Fitting a nanobody to a cyanobacterial single-stranded DNA-binding protein

A binder at this site faces two kinds of chemistry side by side: exposed hydrophobic side chains on a strand, and glutamates on a neighbouring helix that are costly to strip of water. The target is a single-stranded DNA-binding protein from the Cyanobacteriota/Melainabacteria group, and the binder is a 112-residue nanobody. All structures and effects on binding here are computed estimates, presumably sensible but never measured.

Target sequence: MANLNKIILVGNLTADPEMRFTVDGSAVTKYRLAVQRPPKSDGGESGVDFIPIVTFGRLAEISGEYLKKGKTVLVEGRIQVRSYTTTEGQSKWATEVIANVMRMLDKKGMEETPSGSEKATEAAGAGSAVDLDSEDALYDDIPF

Starting nanobody: EVQLVESGGGLVQAGGSLRLSCVASGIDLSKSFNAWYRQPPGNERDWVATIHRDKEWYADSVKGRFTVSRDNAKNTLYLQMNSLEPEDTATYYCWDDKAKIWGQGTLVTVSS

A model of the two together, with the target as the first chain:
């Protein structure tokens, strides 16, 4: 069976990211993107969607270190829907974007992120992948 | 050899303060994420705080009471713990993300 789960967003951070660490020492970073809806047909102000973003591992370290409120970013990832039961016994659903690509679109931020890892950048030119899927298994254990 | 050694734990009354230290050898702490974790008796290890360069992150349960800091000249990580509560009783561990190593832990006991 073929499947596809892909989302691409451009928006602005609503607040500084929250960065937390798993019991194994891996980073998890969460933030919310404000993504503006299309303008209304009468020229009135459009609404805004606030989309929760989660990232893991090295991308989480970079995101938690360099992102802050107001930054413009491009995010690529997948939509994840989680179910959980409240203490009252109700089933609830949470929808989040699990990001595996983040690019700062402010020119200053884009130039600063890769410069601190020149040797890693040369090695990354070999196309090494960030394995974000292997860290998903620990996400449900983190108290956010 | 790469080593992290915690110290400064002990018995303290609720409302008191302690400062934990973690001395690193064989690795430069200024180049990595460094963290404090704690394991309450009979419970799982919990993340407490992390420092990297000029940024600090805290678990909600300690925010405003605990402060992580680092002295690069002494290659030492610190945790200043204020307004201690009995729920803060745990063995506290130092972590270095680059070397992927833990310290041996230092026990903190907070009495009522």
């Amino acid at each position: 069976m073929a499947n596809l789960n892909k989302i691409i967003l451009v928006g602005n951070l609503t607040a500084d990211p929250e960065m937390r660490f798993t019991v194994d020492g891996s980073a998890v970073t969460k933030y919310r993107l404000a993504v503006q809806r299309p303008p209304k047909s009468d020229g009135g102000e459009s609404g805004v969607d606030f989309i929760p973003i989660v990232t893991f591992g090295r991308l989480a370290e970079i995101s938690g270190e360099y992102l802050k409120k107001g930054k413009t970013v491009l995010v690529e990832g997948r939509i994840q829907v989680r179910s959980y039961t409240t203490t009252e016994g109700q089933s609830k659903w949470a929808t989040e974007v699990i990001a595996n690509v983040m690019r700062m679109l402010d020119k200053k931020g884009m130039e600063e992120t890769p410069s601190g890892s020149e040797k890693a950048t040369e090695a990354a030119g070999a196309g090494s992948a960030v394995d974000l899927d292997s860290e998903d298994a620990l996400y449900d254990d983190i108290p956010f | 050899e790469v080593q992290l050694v915690e110290s400064g734990g002990g018995l303290v009354q609720a409302g008191g303060s302690l400062r934990l230290s973690c001395v690193a050898s064989g690795i430069d702490l200024s180049k990595s994420f460094n963290a404090w974790y704690r394991q309450p008796p009979g419970n799982e290890r919990d993340w407490v705080a992390t420092i990297h360069r000029d940024k600090e992150w805290y678990a909600d349960s300690v925010k405003g009471r605990f402060t992580v800091s680092r002295d690069n000249a002494k290659n030492t990580l610190y945790l200043q713990m204020n307004s201690l509560e009995p729920e803060d009783t745990a063995t506290y561990y130092c972590w270095d993300d680059k070397a992927k190593i833990w310290g041996q832990g230092t026990l903190v006991t907070v009495s009522s």

Numbering runs sequentially along each chain and follows no antibody scheme. In the starting model, the nanobody's framework meets the strand: Tyr37 hydrogen-bonds to the backbone of target Thr22, Trp47 rests on target Arg20 and Phe21, and Asp60 forms a salt bridge with that arginine. The binding loops, CDR1 to CDR3, span strand and helix. Each round makes replacements in the incumbent, the best nanobody so far, and is judged against it.

The first round changes Phe33 to Ser, Arg53 to Glu, Trp57 to Phe and Tyr58 to Arg, and is predicted to be very harmful. In the incumbent, Phe33 of CDR1 covers target Met19, Phe21 and Glu61, while Arg53 of CDR2 pairs with target Glu65. The variant cannot be placed reliably, perhaps because it loses that cover and sets one acid against another.

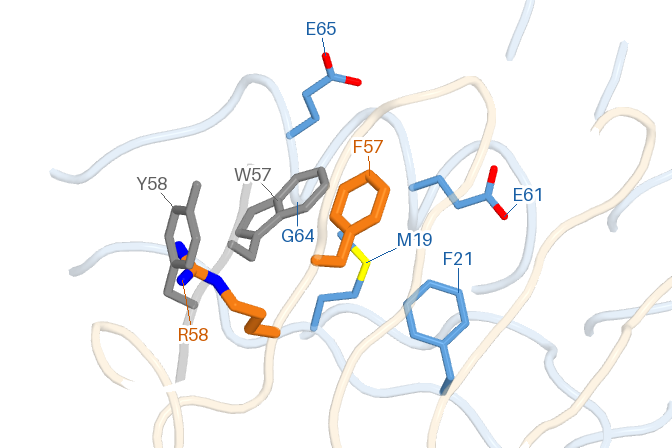
Trp57 to Phe and Tyr58 to Arg near target Met19, Phe21 and Glu65, with old side chains gray, new ones orange and target residues blue. Each close-up shows one of several predicted models, with close polar atoms joined by dashes; only those that persist from model to model count as bonds in the text.

Changing Phe33 to His, Arg53 to Pro, Trp57 to Asp and Asp97 to Glu is also predicted to do great harm. No dependable arrangement emerges. Proline cannot keep the salt bridge to target Glu65, and aspartate seems a poor substitute for the CDR2 tryptophan lying against target Met19.

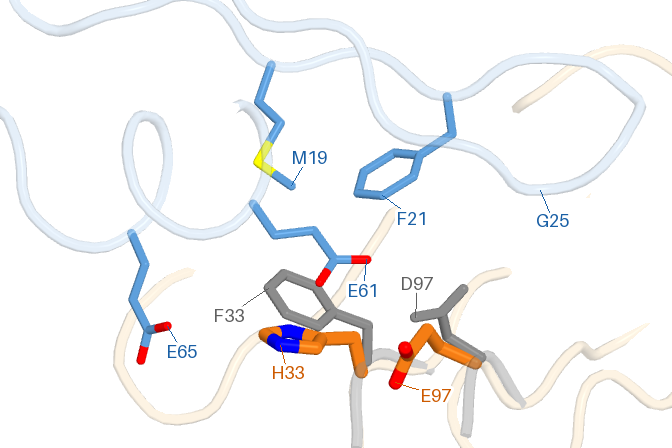
Phe33 to His and Asp97 to Glu, overlaid on the incumbent's pose, with target Met19, Phe21 and Glu61.

The third round combines Phe33 to Tyr, Thr50 to Tyr, His52 to Val and Arg53 to Ser, with a strongly harmful predicted effect. It removes the CDR2 side chains that bond to target Glu65 and puts a large ring where the small Thr50 meets target Phe21. Either could matter, but the variant's position is too uncertain to say.

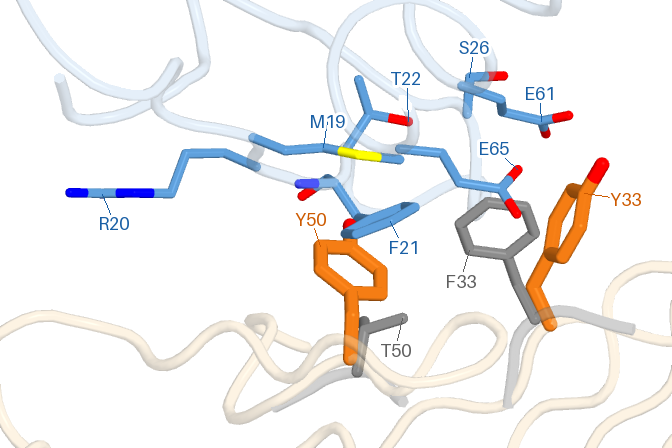
Phe33 to Tyr and Thr50 to Tyr, overlaid on the incumbent's pose, with target Met19, Phe21 and Glu61.

Phe33 to His with Tyr58 to Phe is predicted to be harmful. Tyr58 of CDR2 only grazes target Arg20, so suspicion falls on the smaller, more polar ring at position 33, facing target Met19 and Phe21. This remains an inference, as the modelled complex is unreliable.

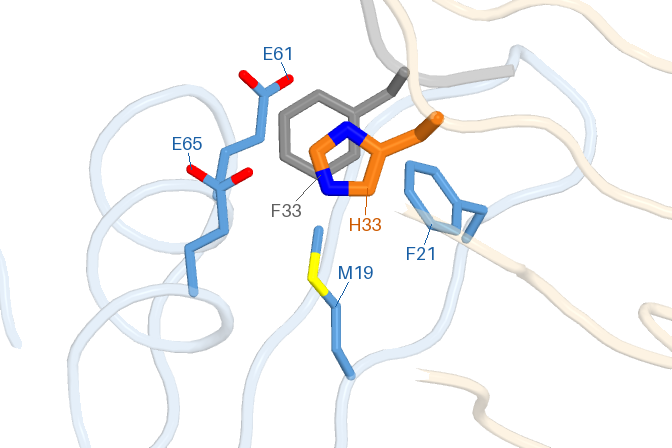
Phe33 to His beside target Met19, Phe21, Glu61 and Glu65.

For Thr50 to Trp with Trp57 to Leu, the prediction is severe harm. Tryptophan may crowd target Phe21 where threonine fits, while leucine offers target Met19 less surface than the old ring. The variant has no convincing placement against which to check either idea.

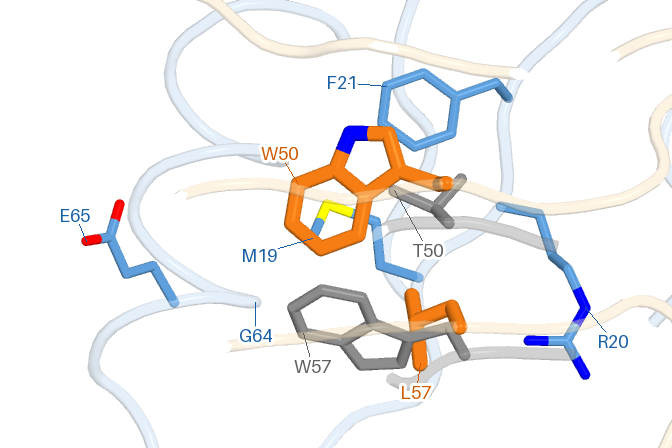
Thr50 to Trp and Trp57 to Leu with target Met19, Arg20 and Phe21.

The sixth round, Arg53 to Tyr with Trp57 to Phe, is predicted to be very harmful. It gives up the charge pairing with target Glu65 and shrinks the ring over target Met19. Disturbing helix and strand contacts together may explain why the model finds no settled fit.

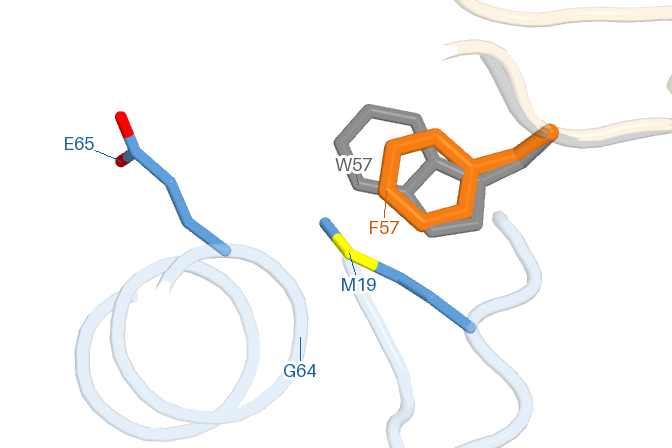
Trp57 to Phe, overlaid on the incumbent's pose, with target Met19, Gly64 and Glu65.

Trp57 to Tyr with Asp97 to Asn is predicted to be harmless, though no improvement. Tyr57 touches target Met19 and Phe21, and Asn97 in CDR3 turns a like-charge encounter with target Glu61 into a hydrogen bond. However, the nanobody shifts, bringing its Lys55 near target Lys68, and this repulsion may offset the gain. The starting design remains the incumbent.

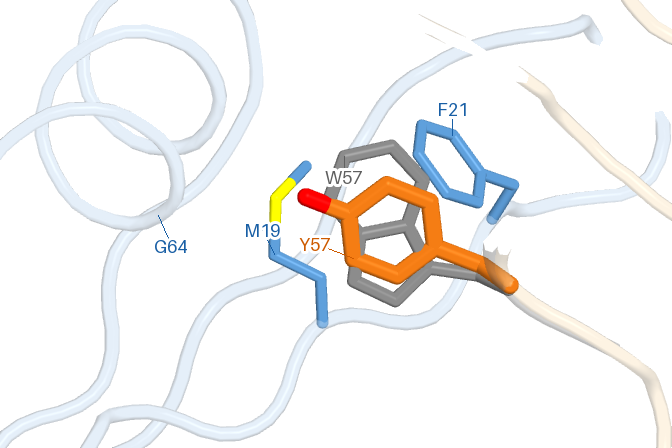
Trp57 to Tyr with target Met19, Phe21 and Gly64, the old binder overlaid on the new pose.

Together, Phe33 to Tyr, His52 to Tyr, Lys55 to Arg and Glu56 to Thr are predicted to be highly harmful. In the incumbent's CDR2, Lys55 only brushes the target helix and Glu56 makes no lasting contact, whereas His52 hydrogen-bonds to target Glu65. A longer ring at position 52 may not fit, although without a trustworthy structure the blame cannot be assigned.

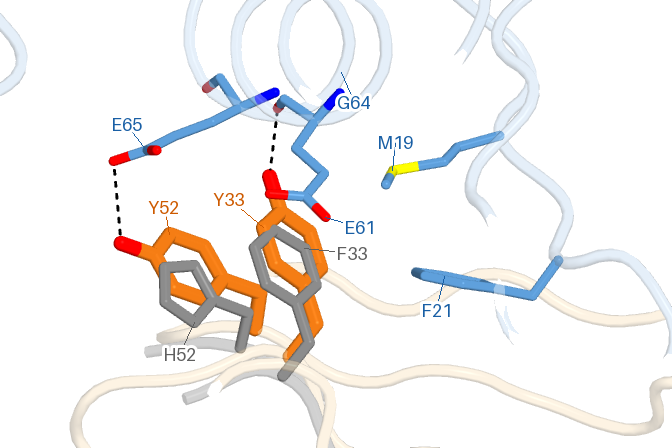
Phe33 to Tyr and His52 to Tyr with target Met19, Phe21, Glu61 and Glu65.

The ninth round pairs His52 to Tyr with Asp97 to Glu, and the predicted harm is again large. Glutamate keeps a negative charge at the position nearest target Glu61, and the complex is poorly defined. The recurrence of Tyr52 adds to the suspicion of crowding without isolating it.

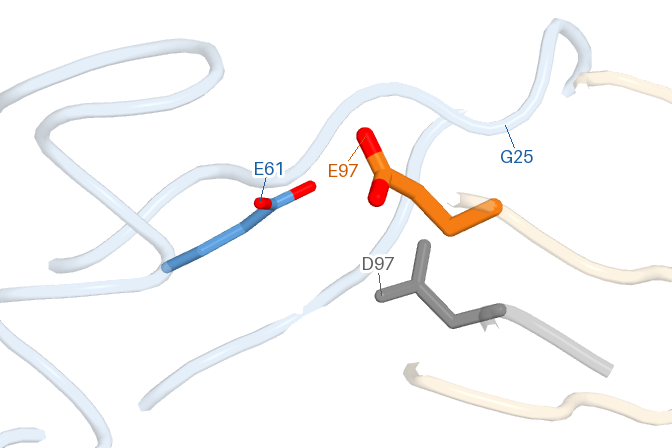
Asp97 to Glu with target Gly25 and Glu61.

His52 to Met with Lys55 to Arg is predicted to be helpful. Met52 loses the hydrogen bond to target Glu65 but still lies against it. Arg55 reaches the end of the helix and hydrogen-bonds to the backbone of target Gly64 and Leu67, while the nanobody's Trp57 gains contact with Gly64. Carbonyls exposed at a helix end suit arginine's several donors, which may outweigh its closeness to the positive target Lys68. Both replacements enter the incumbent.

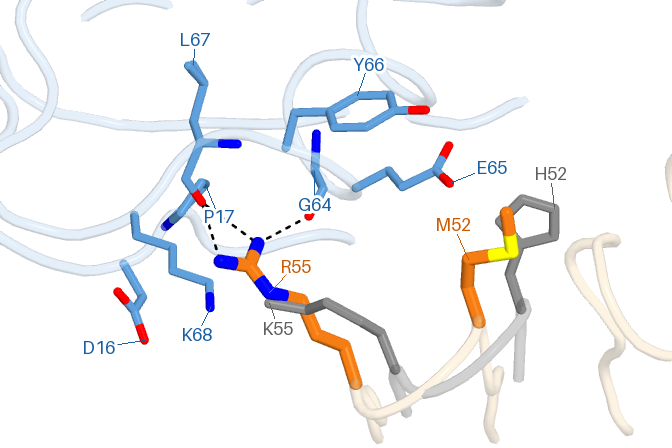
Lys55 to Arg and His52 to Met with target Gly64, Glu65, Leu67 and Lys68.

The eleventh round makes Asn34 to Gln, Asp54 to His, Trp57 to Tyr and Asp97 to Arg, a set predicted to help. Arg97 replaces repulsion from target Glu61 with a salt bridge and touches target Tyr139. Unlike the aspartate, His54 in CDR2 lies against target Glu65 and bonds to it through its own backbone. Tyr57 stays on target Met19 and adds a hydrogen bond to the backbone of target Gly64, while Gln34 in CDR1 makes no steady contact.

The nanobody also shifts: Met52 takes over contact with target Met19 from Phe33, and Arg53 loses its salt bridge to target Glu65. Removing acids that face an acidic helix plausibly contributes to the gain, though no replacement is isolated. All four are carried forward.

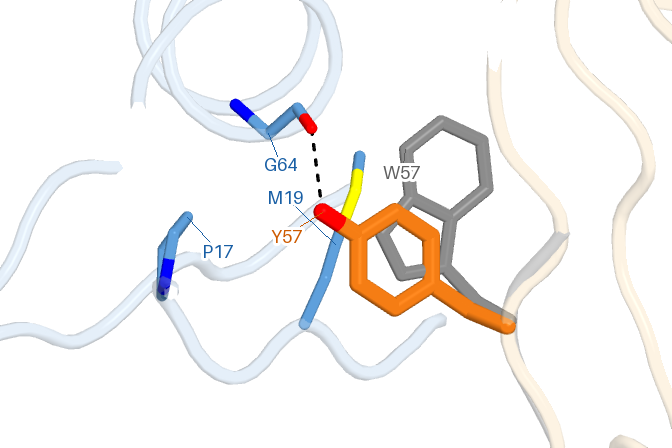
Trp57 to Tyr with target Pro17, Met19 and Gly64, the old binder overlaid on the new pose.

Phe33 to Tyr with Arg53 to Tyr is predicted to be helpful as well. Tyr33 keeps the ring contacts with target Phe21 and Glu61 and adds a hydrogen bond to the latter. Tyr53 preserves a main-chain bond to target Glu65 and now rests against that residue, though arginine's bond to the backbone of target Pro143 disappears. Both replacements appeared earlier in harmful combinations, so context seems to matter: here, Arg53 has no salt bridge left to lose. The pair joins the incumbent.

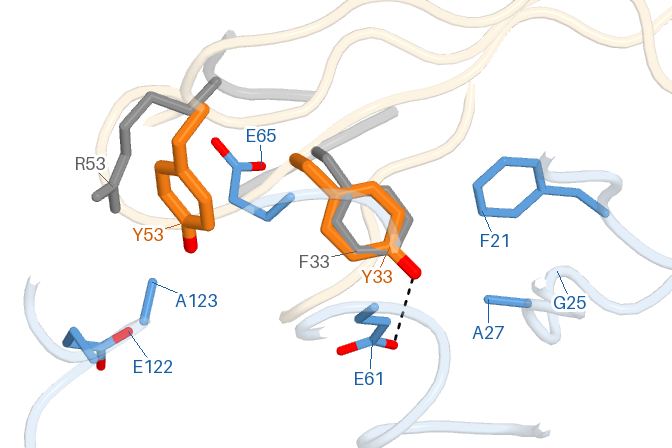
Phe33 to Tyr and Arg53 to Tyr with target Phe21, Glu61 and Glu65.

A round of Thr50 to Ile, Tyr53 to Glu, His54 to Asn and Arg55 to Asp is predicted to be very harmful. The incumbent's Arg55 donates hydrogen bonds to the backbone of target Gly64, Glu65 and Leu67, which an aspartate side chain cannot do, and Glu53 would bring negative charge toward target Glu65. These are likely causes, though the variant cannot be positioned with confidence.

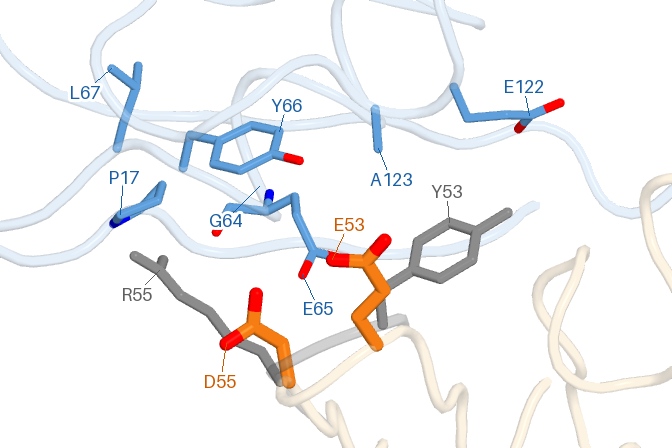
Arg55 to Asp and Tyr53 to Glu, overlaid on the incumbent's pose, with target Gly64, Glu65 and Leu67.

Great harm is likewise predicted for Tyr53 to His with Arg97 to Gly. His53 retains the main-chain bond to target Glu65 but no longer lies against it, and Gly97 abandons the salt bridge to target Glu61. The nanobody's Arg55 also loses its bond to the Glu65 backbone. A looser hold on both glutamates probably accounts for the result.

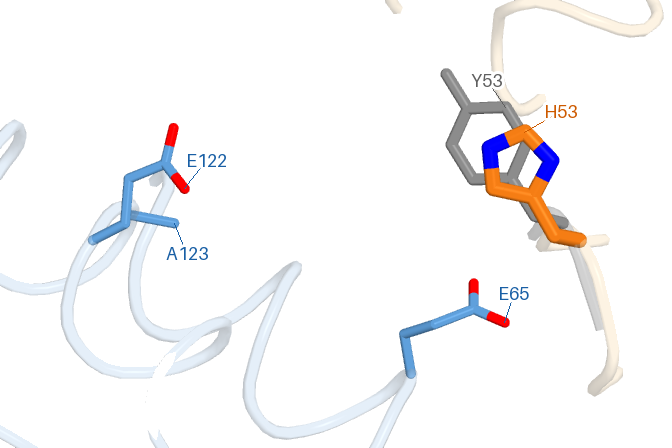
Tyr53 to His with target Glu65, Glu122 and Ala123.

Tyr33 to Trp with Tyr57 to Trp is predicted to be harmless, leaving the design about level. Trp33 reproduces tyrosine's contacts, including the hydrogen bond to target Glu61. Trp57 loses the bond to target Gly64 but spreads onto target Pro17, Glu18 and Phe21, apparently an even trade. The incumbent is unchanged.

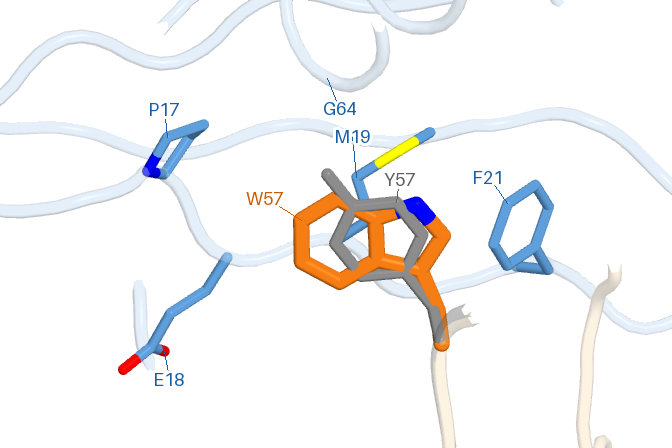
Tyr57 to Trp with target Pro17, Glu18, Met19, Phe21 and Gly64, the old binder overlaid on the new pose.

Tyr57 to Ile with Trp95 to Thr has a harmful predicted effect. Ile57 touches target Met19 and Phe21 but loses the bond to target Gly64, and Thr95 in CDR3 no longer reaches target Gly25. The nanobody moves, so that Tyr33 leaves target Phe21 and switches its hydrogen bond from target Glu61 to Glu65. One or both of the removed rings may help to set its orientation, and neither replacement is kept.

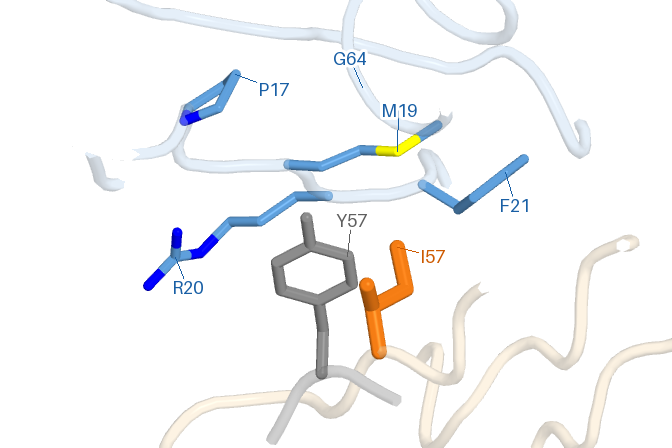
Tyr57 to Ile with target Met19, Phe21 and Gly64.

The best design overall comes from the twelfth round. It has a confidently modelled interface and is predicted to be far better than the start. It carries Phe33 to Tyr, Asn34 to Gln, His52 to Met, Arg53 to Tyr, Asp54 to His, Lys55 to Arg, Trp57 to Tyr and Asp97 to Arg.

Final nanobody: EVQLVESGGGLVQAGGSLRLSCVASGIDLSKSYQAWYRQPPGNERDWVATIMYHREYYADSVKGRFTVSRDNAKNTLYLQMNSLEPEDTATYYCWDRKAKIWGQGTLVTVSS

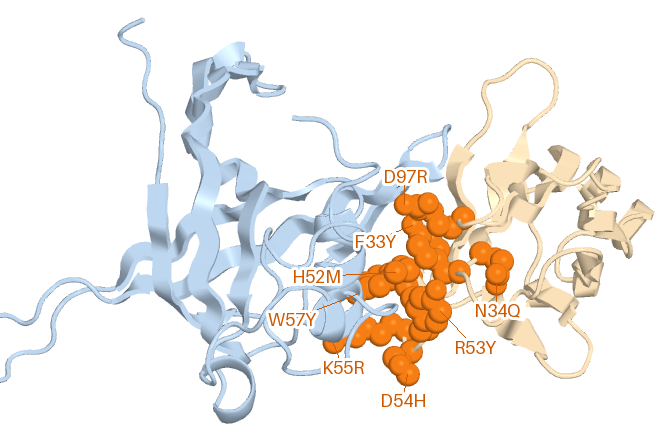
The whole final complex, with the target pale blue, the nanobody pale orange and side chains that differ from the start as orange spheres.

The predictions favor a binder that covers the target's Met19 and Phe21 while offering hydrogen bonds to its acidic helix. Nanobody positions 33 and 57 serve both needs with tyrosine, and a pair of tryptophans does about as well. Along the helix, the favored combination has flexible methionine at 52, tyrosine and histidine at 53 and 54 against target Glu65, arginine at 55 for the backbone at the helix end, and arginine at 97 opposite target Glu61. The nanobody's Tyr37, Trp47 and Asp60 hold the strand, though they are never varied, supported by a small Thr50 and a broad Trp95.

The predictions argue against acids at nanobody positions 53 to 55 and 97, bulky rings at 50 and 52, and the loss of aromatic side chains at 33, 57 and 95. Because every round changes several residues, these preferences apply to combinations, and a replacement from a harmful set can deserve another test once its neighbours have changed.